The target is L-dopachrome isomerase from Pectinidae: MTITKLAIVVRTNVPKSAIQKDFLGQLSSYLAKKYKTETQHVVLEIHGDIMMIRGGQTTPMLNMNIYHNCDMITQATKHDDAGTIAKFVNESVSIPVDRVLVLFFDTRKCT

The starting antibody Fv, with heavy (HC) and light (LC) chains each numbered sequentially, is: VH: QVQLQQSGAELVKPGASVKLSCKASGYTFTYNRMYWVKQRPGQGLEWIGEINPNSGSTNFNEKFKSKATLTVDKSSSTAYMQLSSLTSEDSAVYYCTRNLNFAYWGQGTLVTVSA VL: DIQMTQSPASLSVSVGETVTITCRASENIDGLLAWYQQKQGKSPQLLVYAADDLADGVPSRFSGSGSGTQYSLKINSLQSEDFGSYYCQHYFGNPRTFGGGTKLEIK

Predicted structure:
Amino acid sequence: MTITKLAIVVRTNVPKSAIQKDFLGQLSSYLAKKYKTETQHVVLEIHGDIMMIRGGQTTPMLNMNIYHNCDMITQATKHDDAGTIAKFVNESVSIPVDRVLVLFFDTRKCT
Amino acid sequence: QVQLQQSGAELVKPGASVKLSCKASGYTFTYNRMYWVKQRPGQGLEWIGEINPNSGSTNFNEKFKSKATLTVDKSSSTAYMQLSSLTSEDSAVYYCTRNLNFAYWGQGTLVTVSA
Amino acid sequence: DIQMTQSPASLSVSVGETVTITCRASENIDGLLAWYQQKQGKSPQLLVYAADDLADGVPSRFSGSGSGTQYSLKINSLQSEDFGSYYCQHYFGNPRTFGGGTKLEIK
């Protein structure tokens, strides 16, 4: 039985000081629960104060890359999953849902 | 420690307007959205809307969109809600609360609309 | 809008009993649900967030559970200070609607 492992890299133009300490733990816990794994199998890093632009605008935005070996993340589920994660981000950081980009990378398919 | 201090009780006439305040302290005001919640006596809680203090952008429950106007003053770390065209249905306690975990609520402001 | 159907509307129970309050969302809210306690004349107090995470200082006799559209708050071994009203709320987008509430009274 293969243990689900997640490596998440978050980049945002929101100031680092505007990202509450609890956000790291809360996002780690949320994703672990969503994909049926434990937080010990989740690696998460968040980079604030990044120079970013999307659609010609530098207003608050966030990119999240999720590197995974998770069978629950499929072509059929990715869009809805990205949407629900964006709503979690919107509640936790003042970034509009439509300016949160979530991408999934299956590490088993990159070799 | 995070605190949300709301303005005092209001006794107002039908058709008037009232502006309620919520002063934030213990955190950087512009980093979190401010929510407003209504509770009529003996009734449940209703989410009115939110304001982002940094951008000023708002989102409303459609029920309250024409009733409430949300603003902020960044320099005083104060959020405001103006209620217009008051009726007896607007008699309630109004709370401000911060996003993320909803752990911090103001003490509430009682608005009484009486002829 | 996502509607939250909370049940029961009221309960009359004795100290020491175990209570379960439920909330049903009209669509999937992916665990983005909070529970509040409100005592007479006071502001609501957060009990649970993210469906099952206890807020700081909340006694372990409180627990949340659920996923998808079905959620529950359980109070084990009810204490006298637990009487009051309880509300669920989703935060899966806007508006962040509340359940109708549950009034918990002493039998």

All structures and effects described here are predictions, and none rests on a binding measurement.

The first mutant carries HC T28->D, at a CDR-H1 position with no stable target contact. The substitution is predicted to leave the binder about as potent as the starting design, which remains the template, the best design so far. The aspartate rests against target A18 and hydrogen bonds appear elsewhere, while HC Y31 loses its packing against target S17. These changes may offset one another.

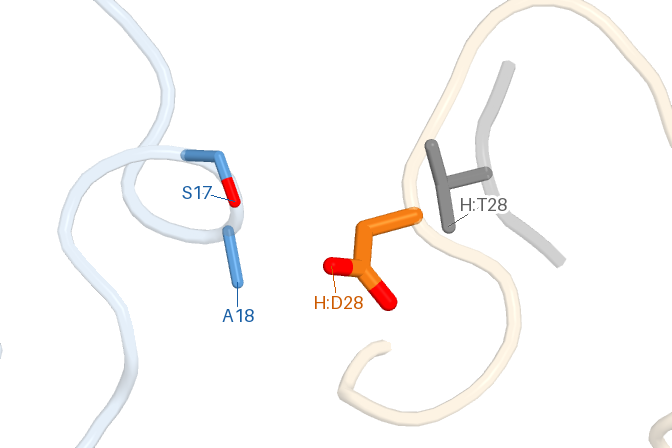
HC T28->D is shown with the old side chain in gray, the new one in orange, and target S17 and A18 in blue. The close-ups each come from a single predicted structure, whose polar contacts are dashed; the text goes by what most predictions agree on, which may be fewer bonds.

HC N101->H replaces a CDR-H3 asparagine that hydrogen-bonds to target Q26. With histidine in place, the binder is expected to bind far worse than the template. No reliable binding geometry emerges, so loss of the Q26 bond is only a possible cause.

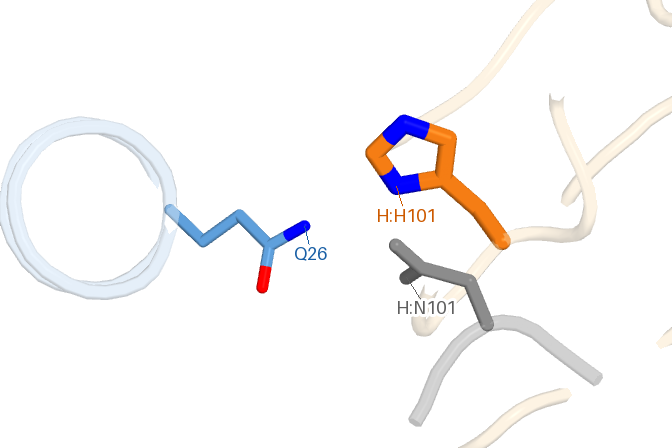
HC N101->H is shown with target Q26.

Consider LC D30->L in CDR-L1, where the aspartate forms a salt bridge with target K34 and hydrogen bonds with target Y30 and T84. Predicted affinity falls sharply, and the complex cannot be modelled with confidence. Leucine offers neither charge nor side-chain hydrogen bonding, which probably makes it a poor partner for these polar groups.

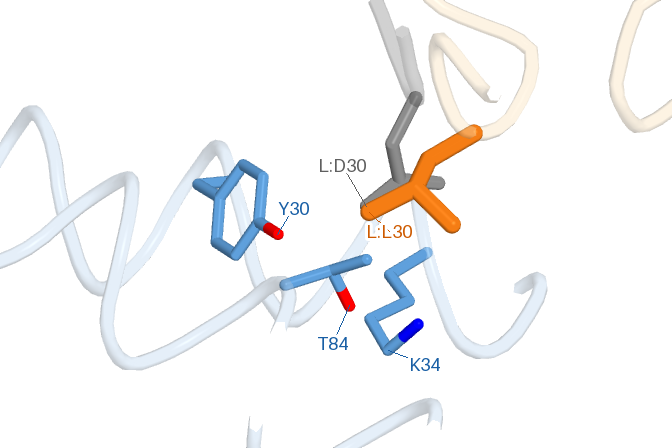
LC D30->L is shown with target Y30, K34 and T84.

HC R33->P removes a CDR-H1 arginine that pairs with target E91, lies against target N90 and hydrogen-bonds to its backbone. The substitution is predicted to render the binder much less potent. Its placement on the target is uncertain, but proline cannot supply the arginine's polar contacts and may also distort the loop.

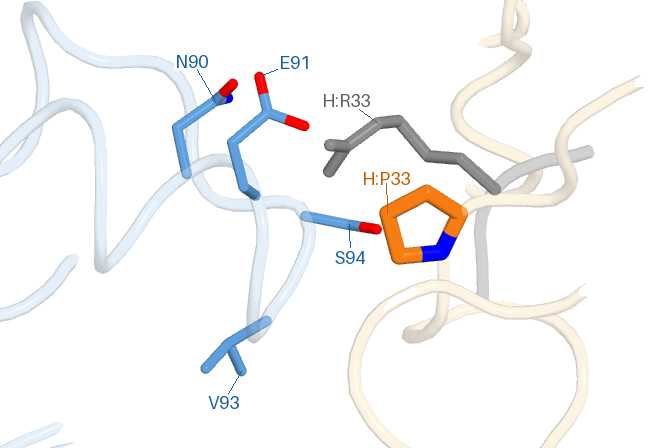
HC R33->P is shown with target N90, E91, V93 and S94.

HC R33->I exchanges the same partner of target N90 and E91 for a branched hydrophobic residue. This mutant is expected to bind far worse than the template and also lacks a dependable pose. Because isoleucine does not share proline's backbone constraint, the likelier common cause is loss of arginine's reach, charge and hydrogen bonding.

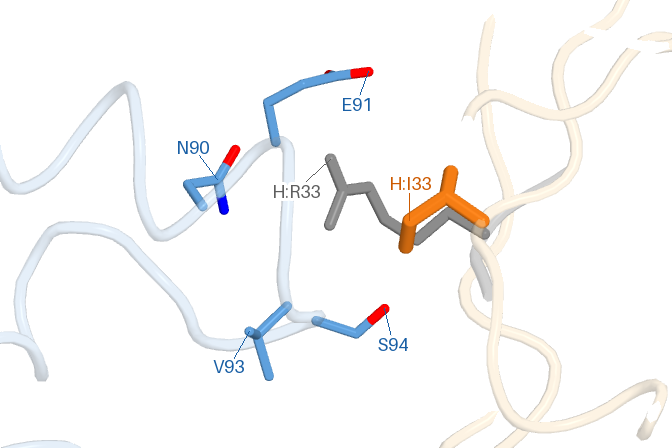
HC R33->I, laid onto the earlier design's pose, is shown with target N90, E91, V93 and S94.

Consider LC G31->F, at a CDR-L1 glycine with no persistent target contact. Predicted affinity rises greatly, and this mutant becomes the template. The ring lies against target Y30 and K33, while new hydrogen bonds join the LC D30 backbone to target Y30 and LC D53 to target S29. Phenylalanine probably covers nonpolar surface on the tyrosine ring and lysine chain that glycine leaves exposed.

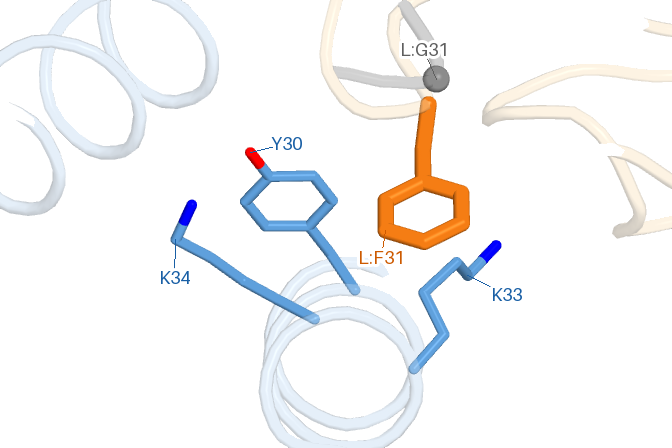
LC G31->F is shown with target Y30, K33 and K34.

HC L100->P alters a CDR-H3 residue that, in the current template, touches target E91 and bonds to it through its backbone. The substitution is predicted to make the binder more potent and is carried forward. Proline settles against target Q20 and S92. HC N101 takes over the backbone bond to target E91 and gives up its bond to target Q26. The ring may hold the loop in a favorable shape, although several other contacts also change.

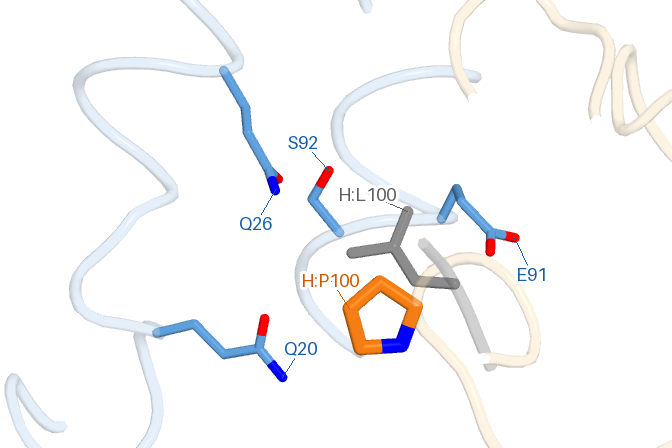
HC L100->P is shown with target Q20, Q26, E91 and S92.

LC D30->T replaces the aspartate that now bonds to target Y30, pairs with target K34 and touches target T84. With threonine in place, the binder is expected to bind worse. The backbone bond to target Y30 and the packing on target T84 survive, but the side-chain bond and salt bridge do not. Together with the leucine mutant, this suggests that the carboxylate itself matters.

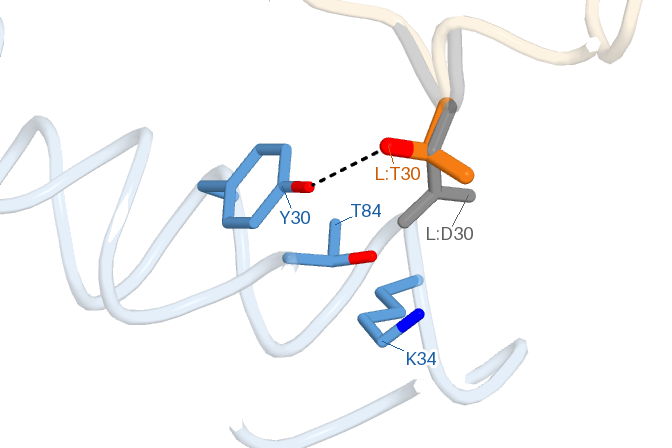
LC D30->T is shown with target Y30, K34 and T84.

Consider HC N101->H on the current template, where the asparagine bonds to target E91 through its backbone. Predicted affinity is essentially unchanged, and the template stays. Histidine keeps that bond and also leans on target E91. The contrast with the earlier attempt may arise because the side chain no longer has a bond to target Q26 to lose.

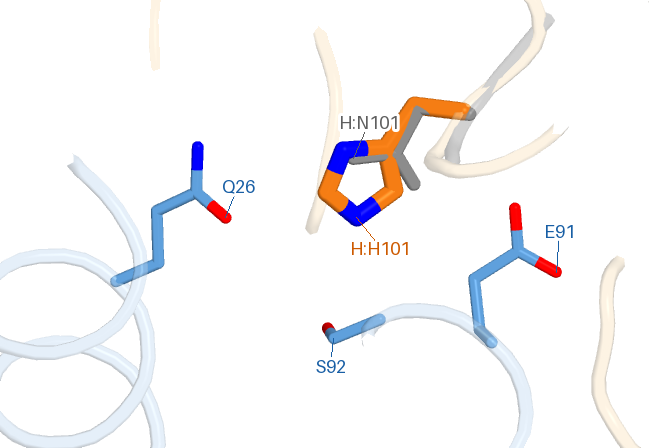
HC N101->H is shown with target Q26, E91 and S92.

LC F31->D puts an acid in place of the ring that covers target Y30 and K33. The substitution is predicted to render the binder less potent. The aspartate forms a salt bridge with target K33, but LC D53 loses its own, and both the ring packing and the LC D30 side-chain bond to target Y30 disappear. Another acid apparently competes for a lysine that already has partners.

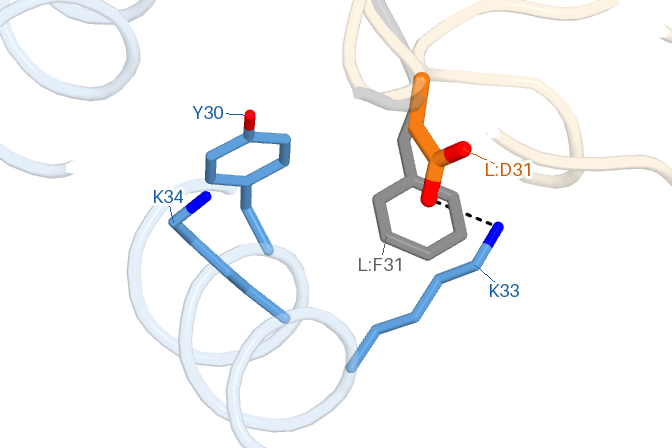
LC F31->D is shown with target Y30, K33 and K34.

HC N99->S shortens a CDR-H3 side chain that hydrogen-bonds to the backbone of target E91. With serine in place, the binder is expected to bind about the same, and the template is retained. Serine only grazes target E91 and S94, while HC R33 trades its backbone bond to target S94 for side-chain contacts, which may compensate.

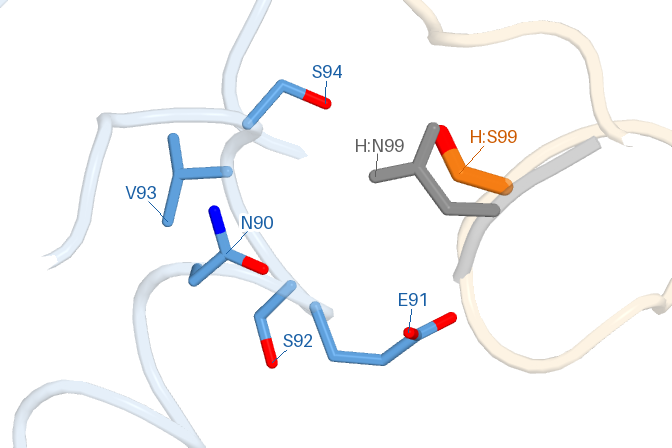
HC N99->S is shown with target N90, E91, S92, V93 and S94.

Consider HC N32->G, at a CDR-H1 residue that only brushes target S94. Predicted affinity is lowered. Glycine makes similarly marginal contact, so direct interactions do not explain the result. Neighboring HC Y31 loses its hold on target S17 and meets target V14, hinting that a more flexible loop rearranges.

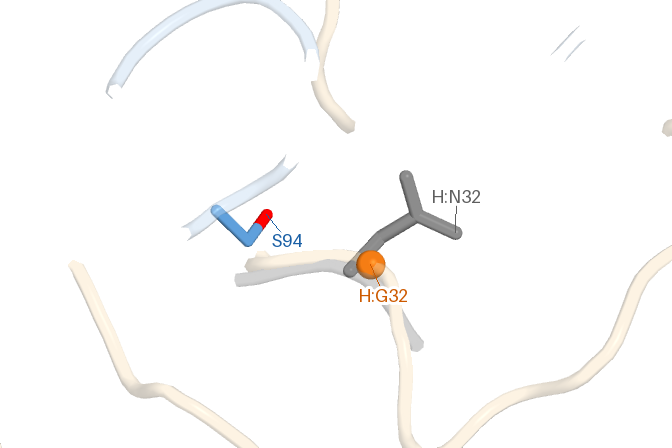
HC N32->G is shown with target S94.

LC A50->F enlarges a CDR-L2 residue whose backbone hydrogen-bonds to target K33. The substitution is predicted to render the binder far less potent. The ring contacts target S29, Y30 and K33, but the binder shifts, and HC Y31 loses its contacts with target S17 and S94. The site seems too tight to admit a ring without disturbing the wider interface.

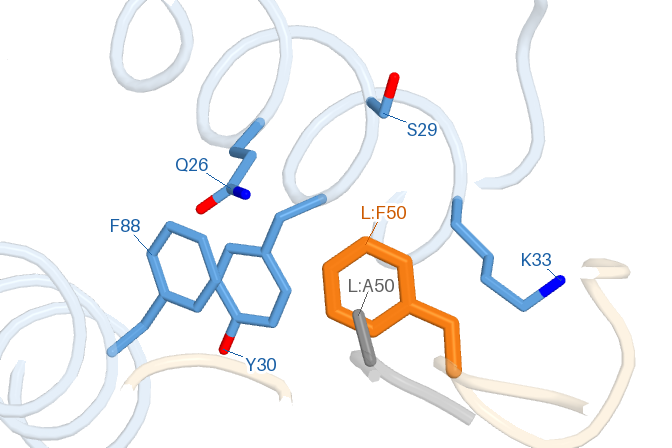
LC A50->F is shown with target Q26, S29, Y30, K33 and F88.

LC F31->A trims the side chain lying against target Y30 and K33 to a methyl group. With alanine in place, the binder is expected to bind worse. Alanine makes no lasting contact, and the LC A50 backbone bond to target K33 is lost. Glycine, aspartate and alanine all trail phenylalanine, consistent with a need for a large packing surface.

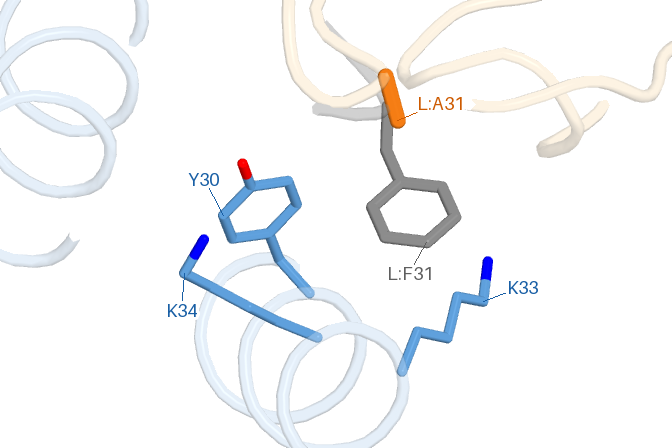
LC F31->A is shown with target Y30, K33 and K34.

Consider LC Y49->W, at a framework tyrosine that both touches and hydrogen-bonds to target Q26. Predicted affinity is neither clearly raised nor lowered, and the substitution is not kept. Tryptophan loses the hydrogen bond but retains the packing and reaches target F88, plausibly an even exchange.

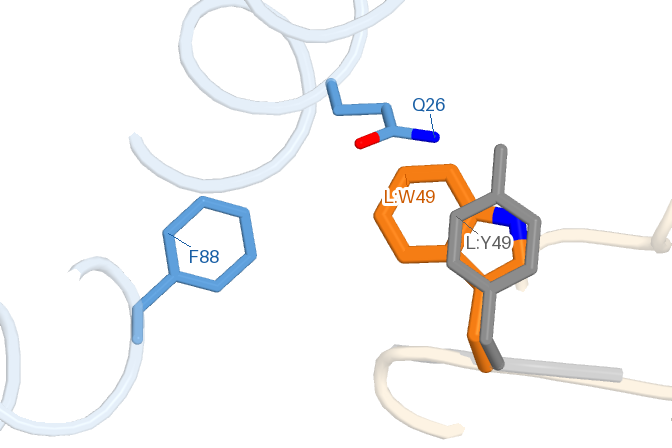
LC Y49->W is shown with target Q26 and F88.

The best design combines LC G31->F and HC L100->P, has a confidently modelled interface, and is predicted to bind far better than the start: VH: QVQLQQSGAELVKPGASVKLSCKASGYTFTYNRMYWVKQRPGQGLEWIGEINPNSGSTNFNEKFKSKATLTVDKSSSTAYMQLSSLTSEDSAVYYCTRNPNFAYWGQGTLVTVSA VL: DIQMTQSPASLSVSVGETVTITCRASENIDFLLAWYQQKQGKSPQLLVYAADDLADGVPSRFSGSGSGTQYSLKINSLQSEDFGSYYCQHYFGNPRTFGGGTKLEIK

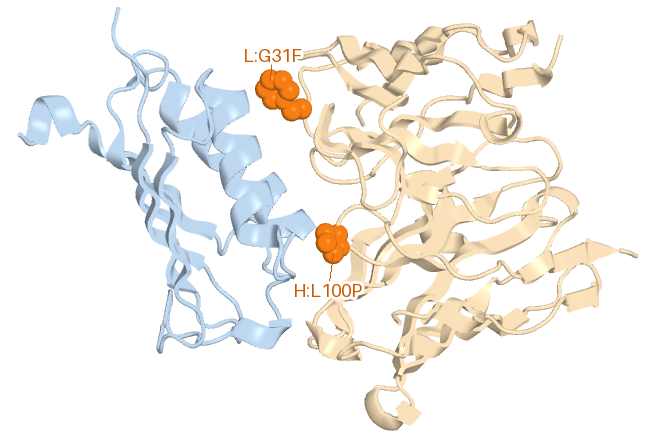
The final complex is shown with the target in pale blue, the binder in pale orange, and the side chains from LC G31->F and HC L100->P as orange spheres.

For this target, the predictions favor aromatic packing beside preserved polar anchors. On the light chain, they favor phenylalanine at LC 31 against target Y30 and K33, aspartate at LC 30 for target Y30 and K34, and a small residue at LC 50. On the heavy chain, they favor arginine at HC 33 against target N90 and proline at HC 100 against target Q20 and S92. LC L32 packing against target Y30, K87 and F88, LC D52 and D53 pairing with target K33, and LC R96 pairing with target E91 also support the modelled interface, though none is tested by substitution.

HC 28, HC 99 and LC 49 tolerate the replacements tried without predicted gain, and HC 101 tolerates histidine only in the improved template. The predictions disfavor removing the charged anchors at HC 33 and LC 30, placing a small or acidic residue at LC 31, introducing glycine at HC 32, and crowding LC 50 with a bulky ring.